Side-chain choices in a minibinder against bacterial single-stranded DNA-binding protein

This site on bacterial single-stranded DNA-binding protein mixes exposed aromatic rings with charged and polar groups, spread over a helix, neighboring strands and several loops. A binder has to cover the greasy parts while compensating the polar groups it takes out of water. The binder here is a helical miniprotein of 77 residues. All structures and outcomes below are computed, not measured.

Target sequence: MHAVKGTLNRVDLIGHLGADPEMRFLSSGKAVCRFNIATNRISGQNEQGQRNYETEWTQIEAWEQLAEQCNSYLHKGRKVLISGSLRTDSWTDKESGQTRYRTYVRAREVLFLDARSDQSSTPAEVGAQDTDDELPF

Starting binder sequence: HLSPEELKALNRYKKAFAQFVKQEPRISKKVREKVLKRLKKLKTPEEVMKYIRKFFRKYEEYAPEFFPSFLKILRKQ

Co-folded model of the target and the binder:
Amino acid sequence: MHAVKGTLNRVDLIGHLGADPEMRFLSSGKAVCRFNIATNRISGQNEQGQRNYETEWTQIEAWEQLAEQCNSYLHKGRKVLISGSLRTDSWTDKESGQTRYRTYVRAREVLFLDARSDQSSTPAEVGAQDTDDELPF
Amino acid sequence: HLSPEELKALNRYKKAFAQFVKQEPRISKKVREKVLKRLKKLKTPEEVMKYIRKFFRKYEEYAPEFFPSFLKILRKQ
């Protein structure tokens, strides 16, 4: 185990993406992929004794090889397990001059949890009877 | 304009995805030709990766088999 001695910073989350991931490249060629996941927490009960839930949104940031995997596989509604650590970036806002903060989870590991029951029937060929629709851009 | 490193990333992703569609027998000749033509027009690594994501979303029922195949090729680049 290569953790920093005397401290612990670890986050594990299971949730769903709220939107498609956004991937960017720095001038160094390094890839970064960002997305938000929704998790639910109990926030009380209604008058019928049923539990109320609130959604917690957490920003996830993945880098390099993990970013490539996240961008290629994830889209809105996907379920994932995220393992990583909390990070906070700060900067000075150009217009107000005030320090701004962004807290997110830097992903170390992402497990794709969407399992669908395959009917073991696979179409013989992609696009065999399809129209000539190109992917949108 | 792209840095030299961004240009390397652009070319790496294009090459890997092109190789994937050429190697995958379940992709029709028609779809393969369209993907290869479209890849030539993309000019940034962000554009290429967005196109790849949309491809896997469009063919989502194939993703459990296609995605590992693509990743294996990409890691060899």

Mutations always refer to the binder. Each candidate is built on, and compared with, the parent sequence, meaning the best design so far.

Candidate 1. The mutation p.Arg26Tyr changes a loop residue whose backbone hydrogen-bonds to the backbone of target Val126. According to the prediction, it makes the binder worse at holding the target. No reliable bound arrangement emerges, and the parent sequence stays. Tyrosine has the same backbone groups as arginine, so the original contact does not explain the loss.

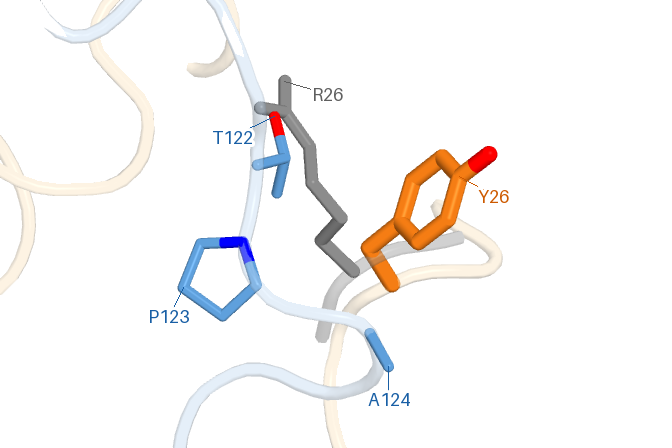
The p.Arg26Tyr site near target Thr122, Pro123 and Ala124, with the old side chain gray, the new one orange and target residues blue. The close-ups each come from a single predicted structure, whose polar contacts are dashed; the description keeps to bonds found in a majority of the models.

Candidate 2. In helix 1, p.Tyr13Met replaces a ring that lies against target Phe25 and Glu68 and hydrogen-bonds to the latter. With methionine in place, the binder is expected to bind more loosely, so Tyr13 stays. The model cannot settle on a complex. Methionine is hydrophobic but has neither a flat face nor a hydroxyl, and this half-greasy, half-charged patch plausibly uses both.

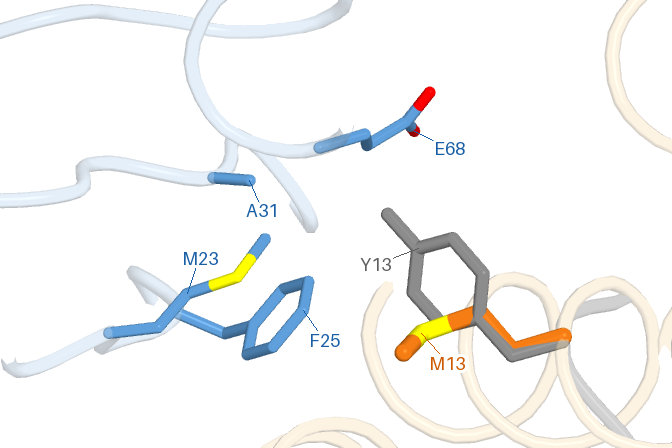
The p.Tyr13Met variant on the parent's pose, with target Met23, Phe25, Ala31 and Glu68.

Candidate 3. In helix 3, p.Arg53Leu removes an arginine that rests on target Pro21 and Asn71, hydrogen-bonding to Asn71 and to the proline's backbone. The modeled interaction loses strength against the parent sequence, and the mutation is dropped. Its new contacts are uncertain, but leucine is shorter and its side chain donates no hydrogen bonds, so it probably cannot bridge the target's loop and helix.

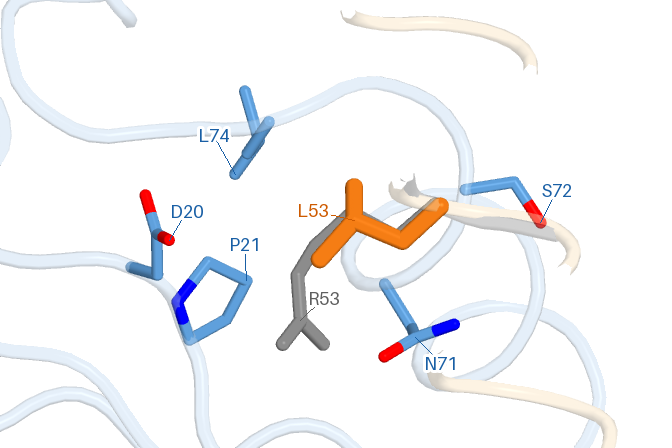
The p.Arg53Leu variant on the parent's pose, near target Asp20, Pro21 and Asn71.

Candidate 4. Here p.Arg12Glu in helix 1 comes with p.Arg75Glu in helix 4. Both arginines form salt bridges with target Glu68, and Arg75 also touches target Gln65 and hydrogen-bonds to its backbone. Predicted association is disfavored relative to the parent sequence, so neither is kept. There is no dependable pose. Repulsion from target Glu68 is a reasonable explanation, although the cost cannot be divided between the two mutations.

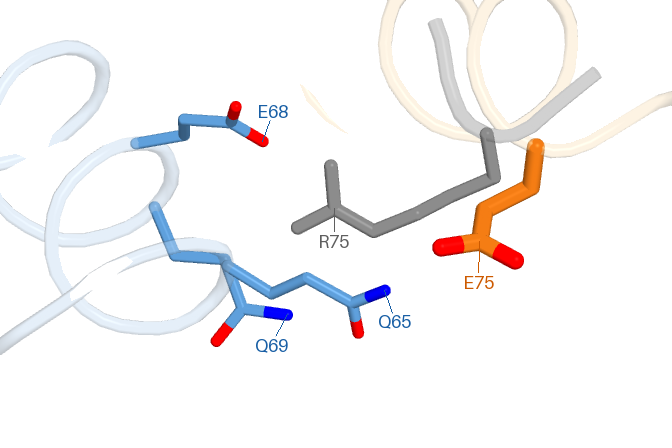
The p.Arg75Glu site on the parent's pose, with target Gln65, Glu68 and Gln69.

Candidate 5. This pairs p.Lys34Glu in helix 2 with p.Phe55Tyr in helix 3. Lys34 leans on target Asp132 and hydrogen-bonds to its backbone, while Phe55 has no consistent target contact. The prediction is that the pair probably leaves the binder binding less tightly, and both are discarded. The bound geometry is unresolved. Glutamate may be unwelcome beside an acidic target loop, but the added hydroxyl at binder position 55 could also matter.

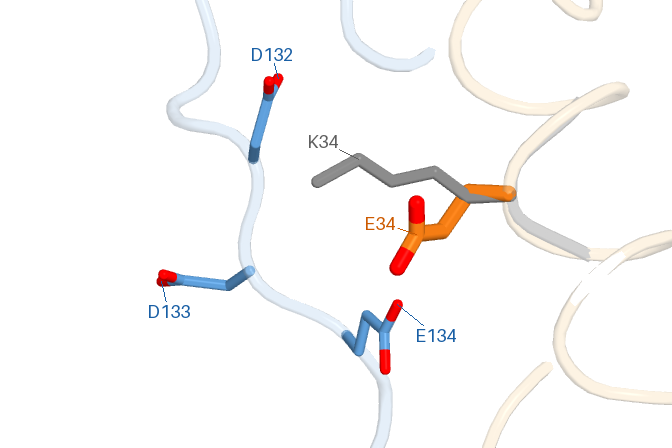
The p.Lys34Glu site on the parent's pose, beside target Asp132, Asp133 and Glu134.

Candidate 6. The mutations are p.Arg12Lys, at the helix 1 salt bridge to target Glu68, and p.Lys54Glu, where helix 3 meets target Pro136. Modeled together, they appear to enhance binding, and this becomes the parent sequence. Lys12 keeps the salt bridge, as a cation can, while Glu54 has no lasting target contact. Binder Arg38 and Lys50 let go of target Phe137, and binder Tyr62 leaves target Thr122. These losses do not explain the gain, and neither mutation can be credited alone.

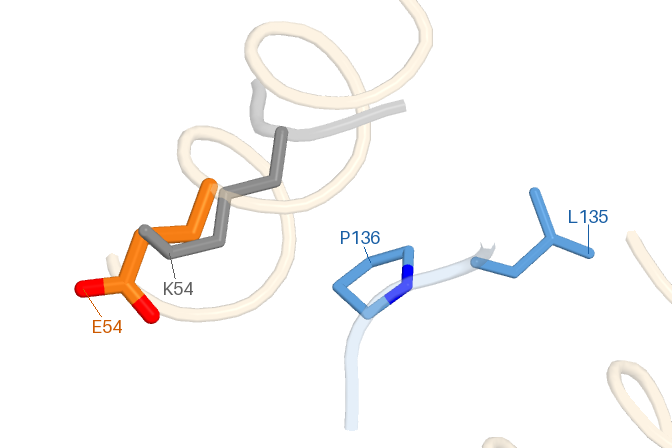
The p.Lys54Glu site with target Leu135 and Pro136.

Candidate 7. Near the start of helix 1, p.Glu5Thr alters a residue resting against target Ser28. The prediction makes this binder far worse at holding the target, and it is set aside. No trustworthy complex results. Threonine branches right next to the backbone, which may strain the helix or crowd the target loop.

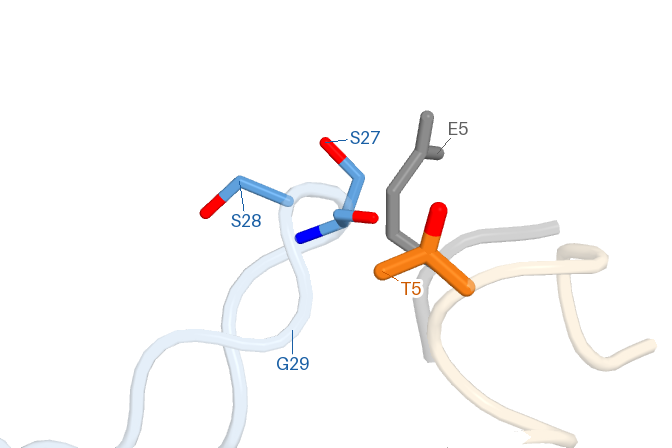
The p.Glu5Thr site with target Ser27, Ser28 and Gly29.

Candidate 8. In helix 2, p.Lys34Phe replaces a lysine that now only grazes target Leu135 and Pro136. Once phenylalanine is in, computed binding is looser, so Lys34 stays. The model gives no clear placement. Hydrophobic neighbors do not guarantee a pocket, and this position may simply suit a flexible cation near the target's acidic stretch, which would also fit candidate 5.

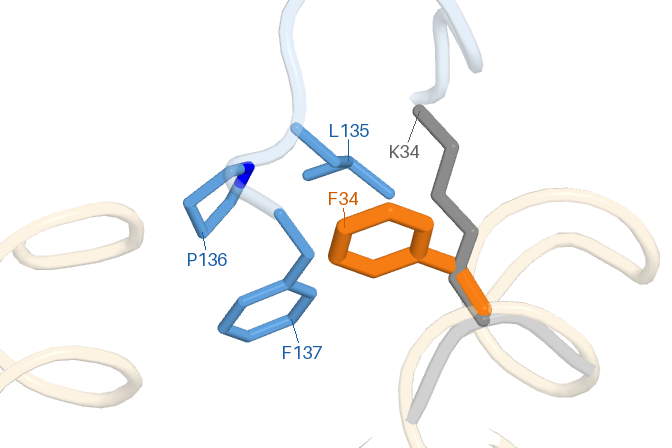
The p.Lys34Phe variant on the parent's pose, with target Leu135, Pro136 and Phe137.

Candidate 9. In helix 4, p.Ala63Asp changes a small residue in marginal contact with target Tyr73. The predicted interaction loses a great deal of strength, and the parent sequence stands. Without a credible pose the reason is inference: a carboxylate may have to shed water beside the ring with no compensating partner, and aspartate also supports a helix much less well than alanine.

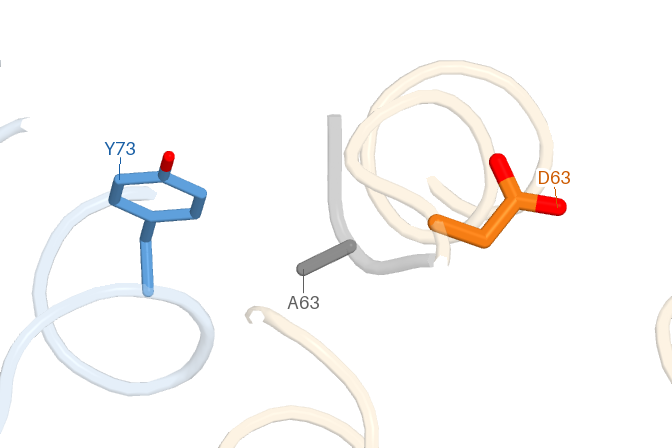
The p.Ala63Asp variant on the parent's pose, next to target Tyr73.

Candidate 10. The mutation p.Tyr51Phe takes the hydroxyl off a helix 3 ring that sits against target Phe137. Computed association is disfavored relative to the parent sequence, so Tyr51 is retained. The variant's placement is uncertain. Phenylalanine should be able to make the same ring contact, so that contact does not account for the result.

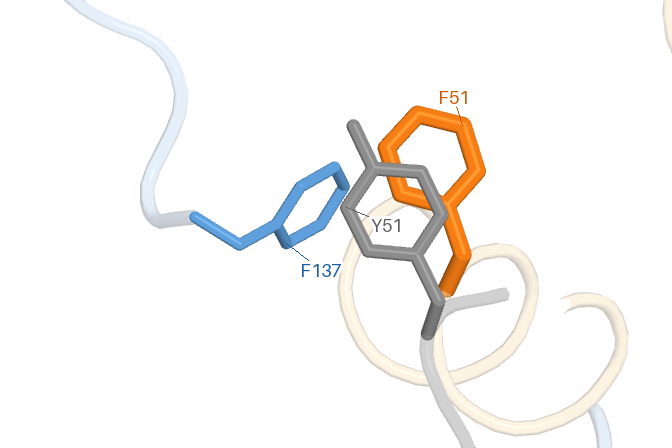
The p.Tyr51Phe site with target Phe137.

Candidate 11. In helix 4, p.Arg75Phe replaces the arginine lying along target Gln65 and pairing with target Glu68. Going by the model, it probably leaves the binder binding far less tightly, and it is not kept. No convincing complex appears. A purely hydrocarbon ring offers these polar residues neither charge nor conventional hydrogen bonds, which is the likely problem.

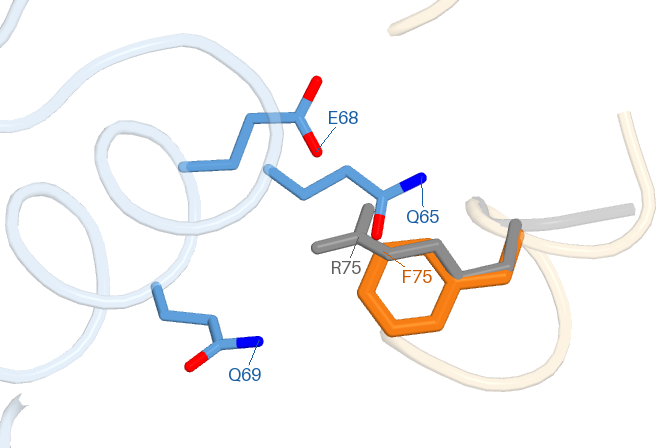
The p.Arg75Phe variant on the parent's pose, with target Gln65, Glu68 and Gln69.

Candidate 12. With p.Glu5Gly, helix 1 loses the side chain that touches target Ser28. In the model this appears to enhance binding greatly, and Gly5 enters the parent sequence. Glycine just brushes target Ser27, Ser28 and Gly29. Elsewhere, binder Phe67 picks up target Phe112, while binder Glu6 loses target Leu26. Taken with the threonine result, this suggests that the target loop rewards room for a close approach, enough to outweigh glycine's usual cost in a helix.

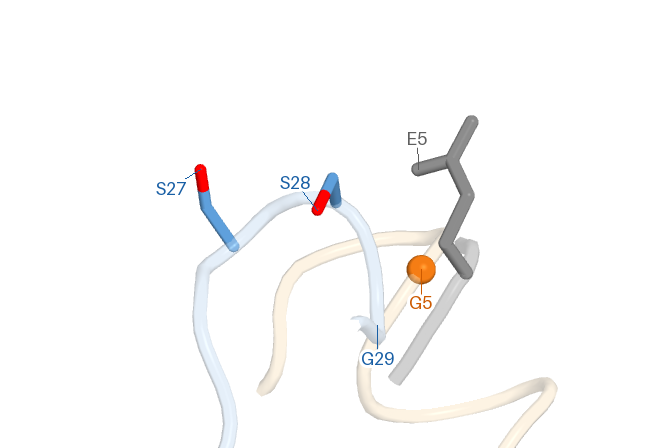
The p.Glu5Gly site with target Ser27, Ser28 and Gly29.

Candidate 13. In helix 3, p.Ile52Thr changes a residue that only skims target Ser72. According to the prediction, the binder becomes much worse at holding the target, so Ile52 stays. The complex is poorly defined, and so faint a contact hardly explains the size of the loss. Isoleucine may support the binder's own hydrophobic packing in a way that smaller, polar threonine cannot.

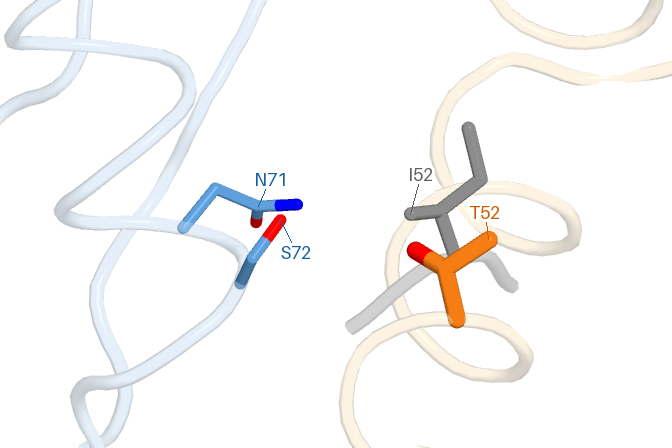
The p.Ile52Thr site with target Asn71 and Ser72.

Candidate 14. The mutations p.Pro25Glu and p.Arg26Phe alter adjacent loop residues, neither of which holds a steady target contact in the current parent. With both installed, binding is predicted to be far looser, and neither is carried forward. Yet Phe26 makes a backbone-to-backbone hydrogen bond with target Val126, and binder Lys30 gains a salt bridge to target Asp132, while binder Phe67 loses target Phe112. These contacts do not readily explain the drop. Losing proline's rigidity could matter, as could an aromatic residue at position 26, as in candidate 1.

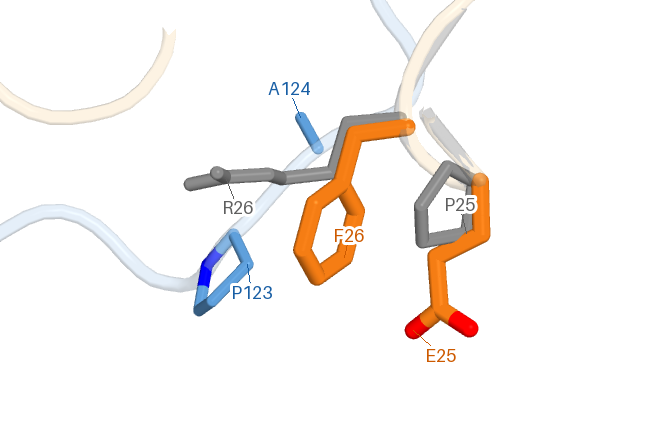
The p.Pro25Glu and p.Arg26Phe sites near target Pro123 and Ala124, with the parent laid onto the variant's pose.

Candidate 15. Here p.Gly5Glu in helix 1 accompanies p.Phe67Pro in helix 4. Gly5 lightly touches the target loop from Ser27 to Gly29, and Phe67 nestles against target Gln69, Ser72, Tyr73 and Phe112. The computed interaction loses much of its strength, and the parent sequence is unchanged. No reliable pose is found. The first mutation undoes a favorable change, and proline, lacking a backbone NH, may distort helix 4, so both could contribute.

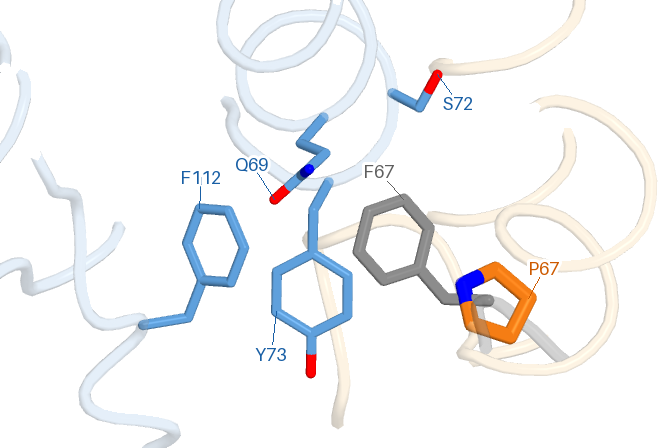
The p.Phe67Pro site on the parent's pose, with target Gln69, Ser72, Tyr73 and Phe112.

Candidate 16. The single mutation p.Phe67Ile replaces that same ring against target Gln69, Ser72, Tyr73 and Phe112. Predicted association is strongly favored over the parent sequence, and Ile67 is carried forward. Isoleucine touches only target Ser72 and Tyr73, but binder Leu71 now reaches target Glu68, and binder Arg75 gains packing and a hydrogen bond with target Gln65. A smaller hydrophobic residue that, unlike proline, keeps its backbone NH may let the rest of helix 4 seat better.

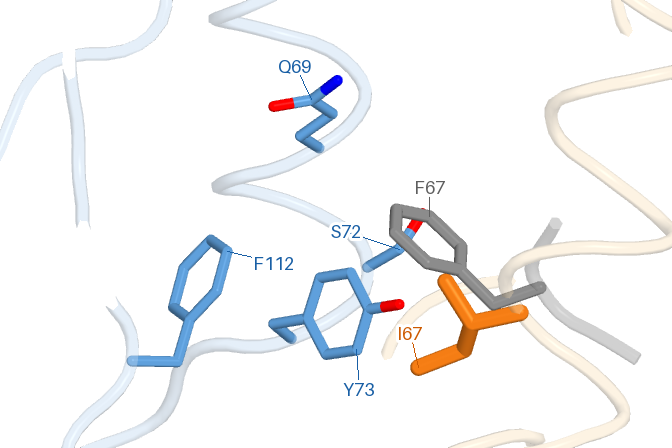
The p.Phe67Ile site with target Gln69, Ser72, Tyr73 and Phe112.

Candidate 17. In helix 4, p.Arg75Tyr replaces an arginine that now touches and hydrogen-bonds to target Gln65. By the prediction, it probably leaves the binder binding about as tightly, so Arg75 remains. Tyrosine lies against target Gln65 and hydrogen-bonds to its backbone and to target Gln69. Compared with phenylalanine, this suggests that donating a hydrogen bond matters more here than positive charge, though the two rings are tested in different parents.

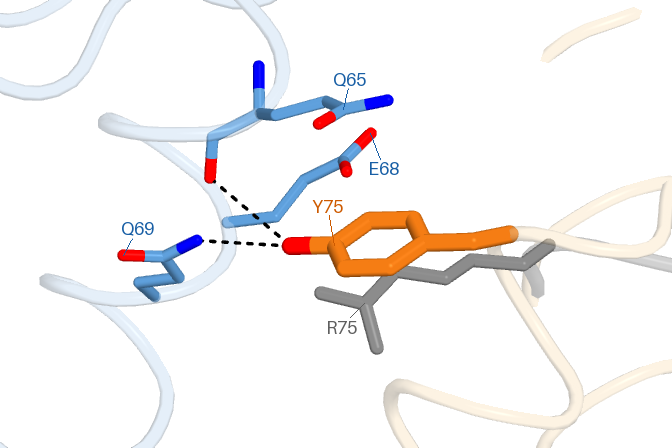
The p.Arg75Tyr site with target Gln65, Glu68 and Gln69.

Candidate 18. The mutation p.Tyr62Trp enlarges a helix 4 ring that covers target Pro123 and Val126. As modeled, it appears to leave binding essentially unaffected, and the parent keeps Tyr62. Tryptophan holds on to target Val126 only. Either ring seems adequate for that hydrophobic contact, with no evident benefit from extra size.

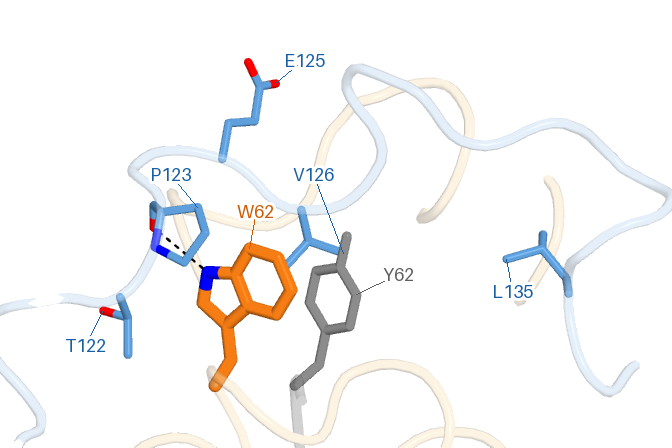
The p.Tyr62Trp site with target Pro123, Glu125, Val126 and Leu135.

Candidate 19. In helix 3, p.Glu46Ala trims a residue that lies across target Arg24 and Phe25 and hydrogen-bonds to the Phe25 backbone. The prediction makes the binder about as good at holding the target as before, and Glu46 stays. Alanine still touches target Phe25, but the pose shifts. Binder Arg26 takes over from Tyr51 against target Phe137, and binder Tyr62 trades target Pro123 for Pro136. The hydrogen bond may be dispensable, or the rearrangement may compensate for it.

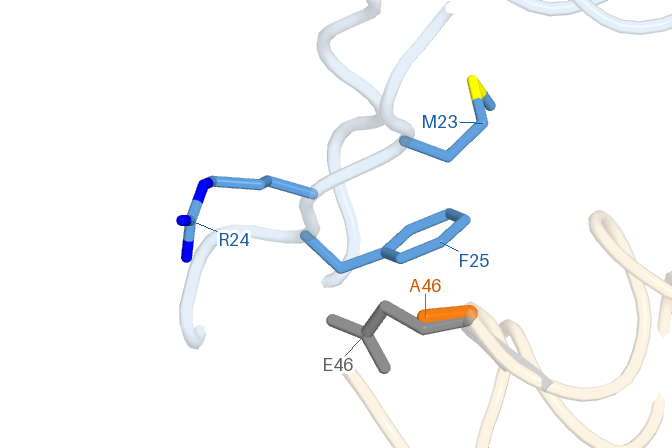
The p.Glu46Ala site with target Met23, Arg24 and Phe25.

The best design overall is candidate 16, which carries p.Glu5Gly, p.Arg12Lys, p.Lys54Glu and p.Phe67Ile. Its interface is modeled with confidence, and it is predicted to bind far better than the starting design.

Final binder sequence: HLSPGELKALNKYKKAFAQFVKQEPRISKKVREKVLKRLKKLKTPEEVMKYIREFFRKYEEYAPEFIPSFLKILRKQ

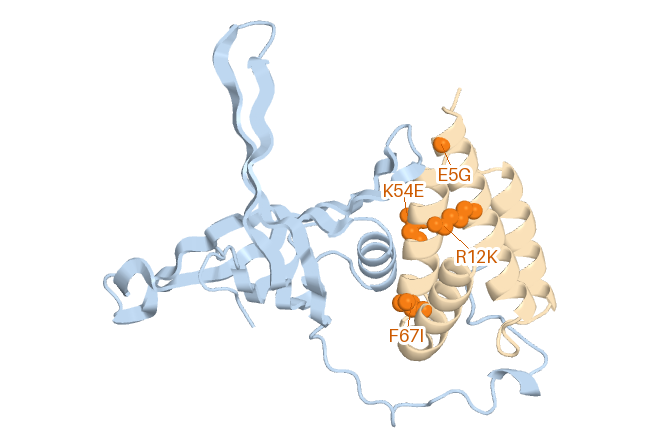
The whole final complex, with the target pale blue, the binder pale orange and the side chains that differ from the start as orange spheres.

The predictions favor a binder centered on target Phe25 and the target helix from Gln65 to Tyr73. Binder Ala9, Tyr13, Pro45 and Met49 cover the Phe25 ring, although only Tyr13 is varied here. Target Glu68 is served by a hydrogen-bonding aromatic at binder position 13 and a cation at 12. Position 53 favors a long donor that reaches target Pro21 and Asn71, and position 75 a donor such as arginine or tyrosine beside target Gln65. Untested salt bridges join binder Arg57 to target Asp20 and binder Glu60 to target Arg78.

The largest predicted gains come from smaller binder residues: glycine at 5, which in the final model makes a backbone hydrogen bond with target Ser27, and isoleucine at 67, against target Ser72 and Tyr73. Binder position 46 tolerates alanine and 62 tolerates tryptophan, whereas Arg26, Lys34, Tyr51, Ile52 and Ala63 do better than the replacements tried despite sparse contacts. The predictions argue against threonine at binder position 5 or 52, aspartate at 63 and phenylalanine at 34, 51 or 75. Less certainly, since they are tested only in pairs, they also disfavor acids facing target Glu68 and proline at binder position 67.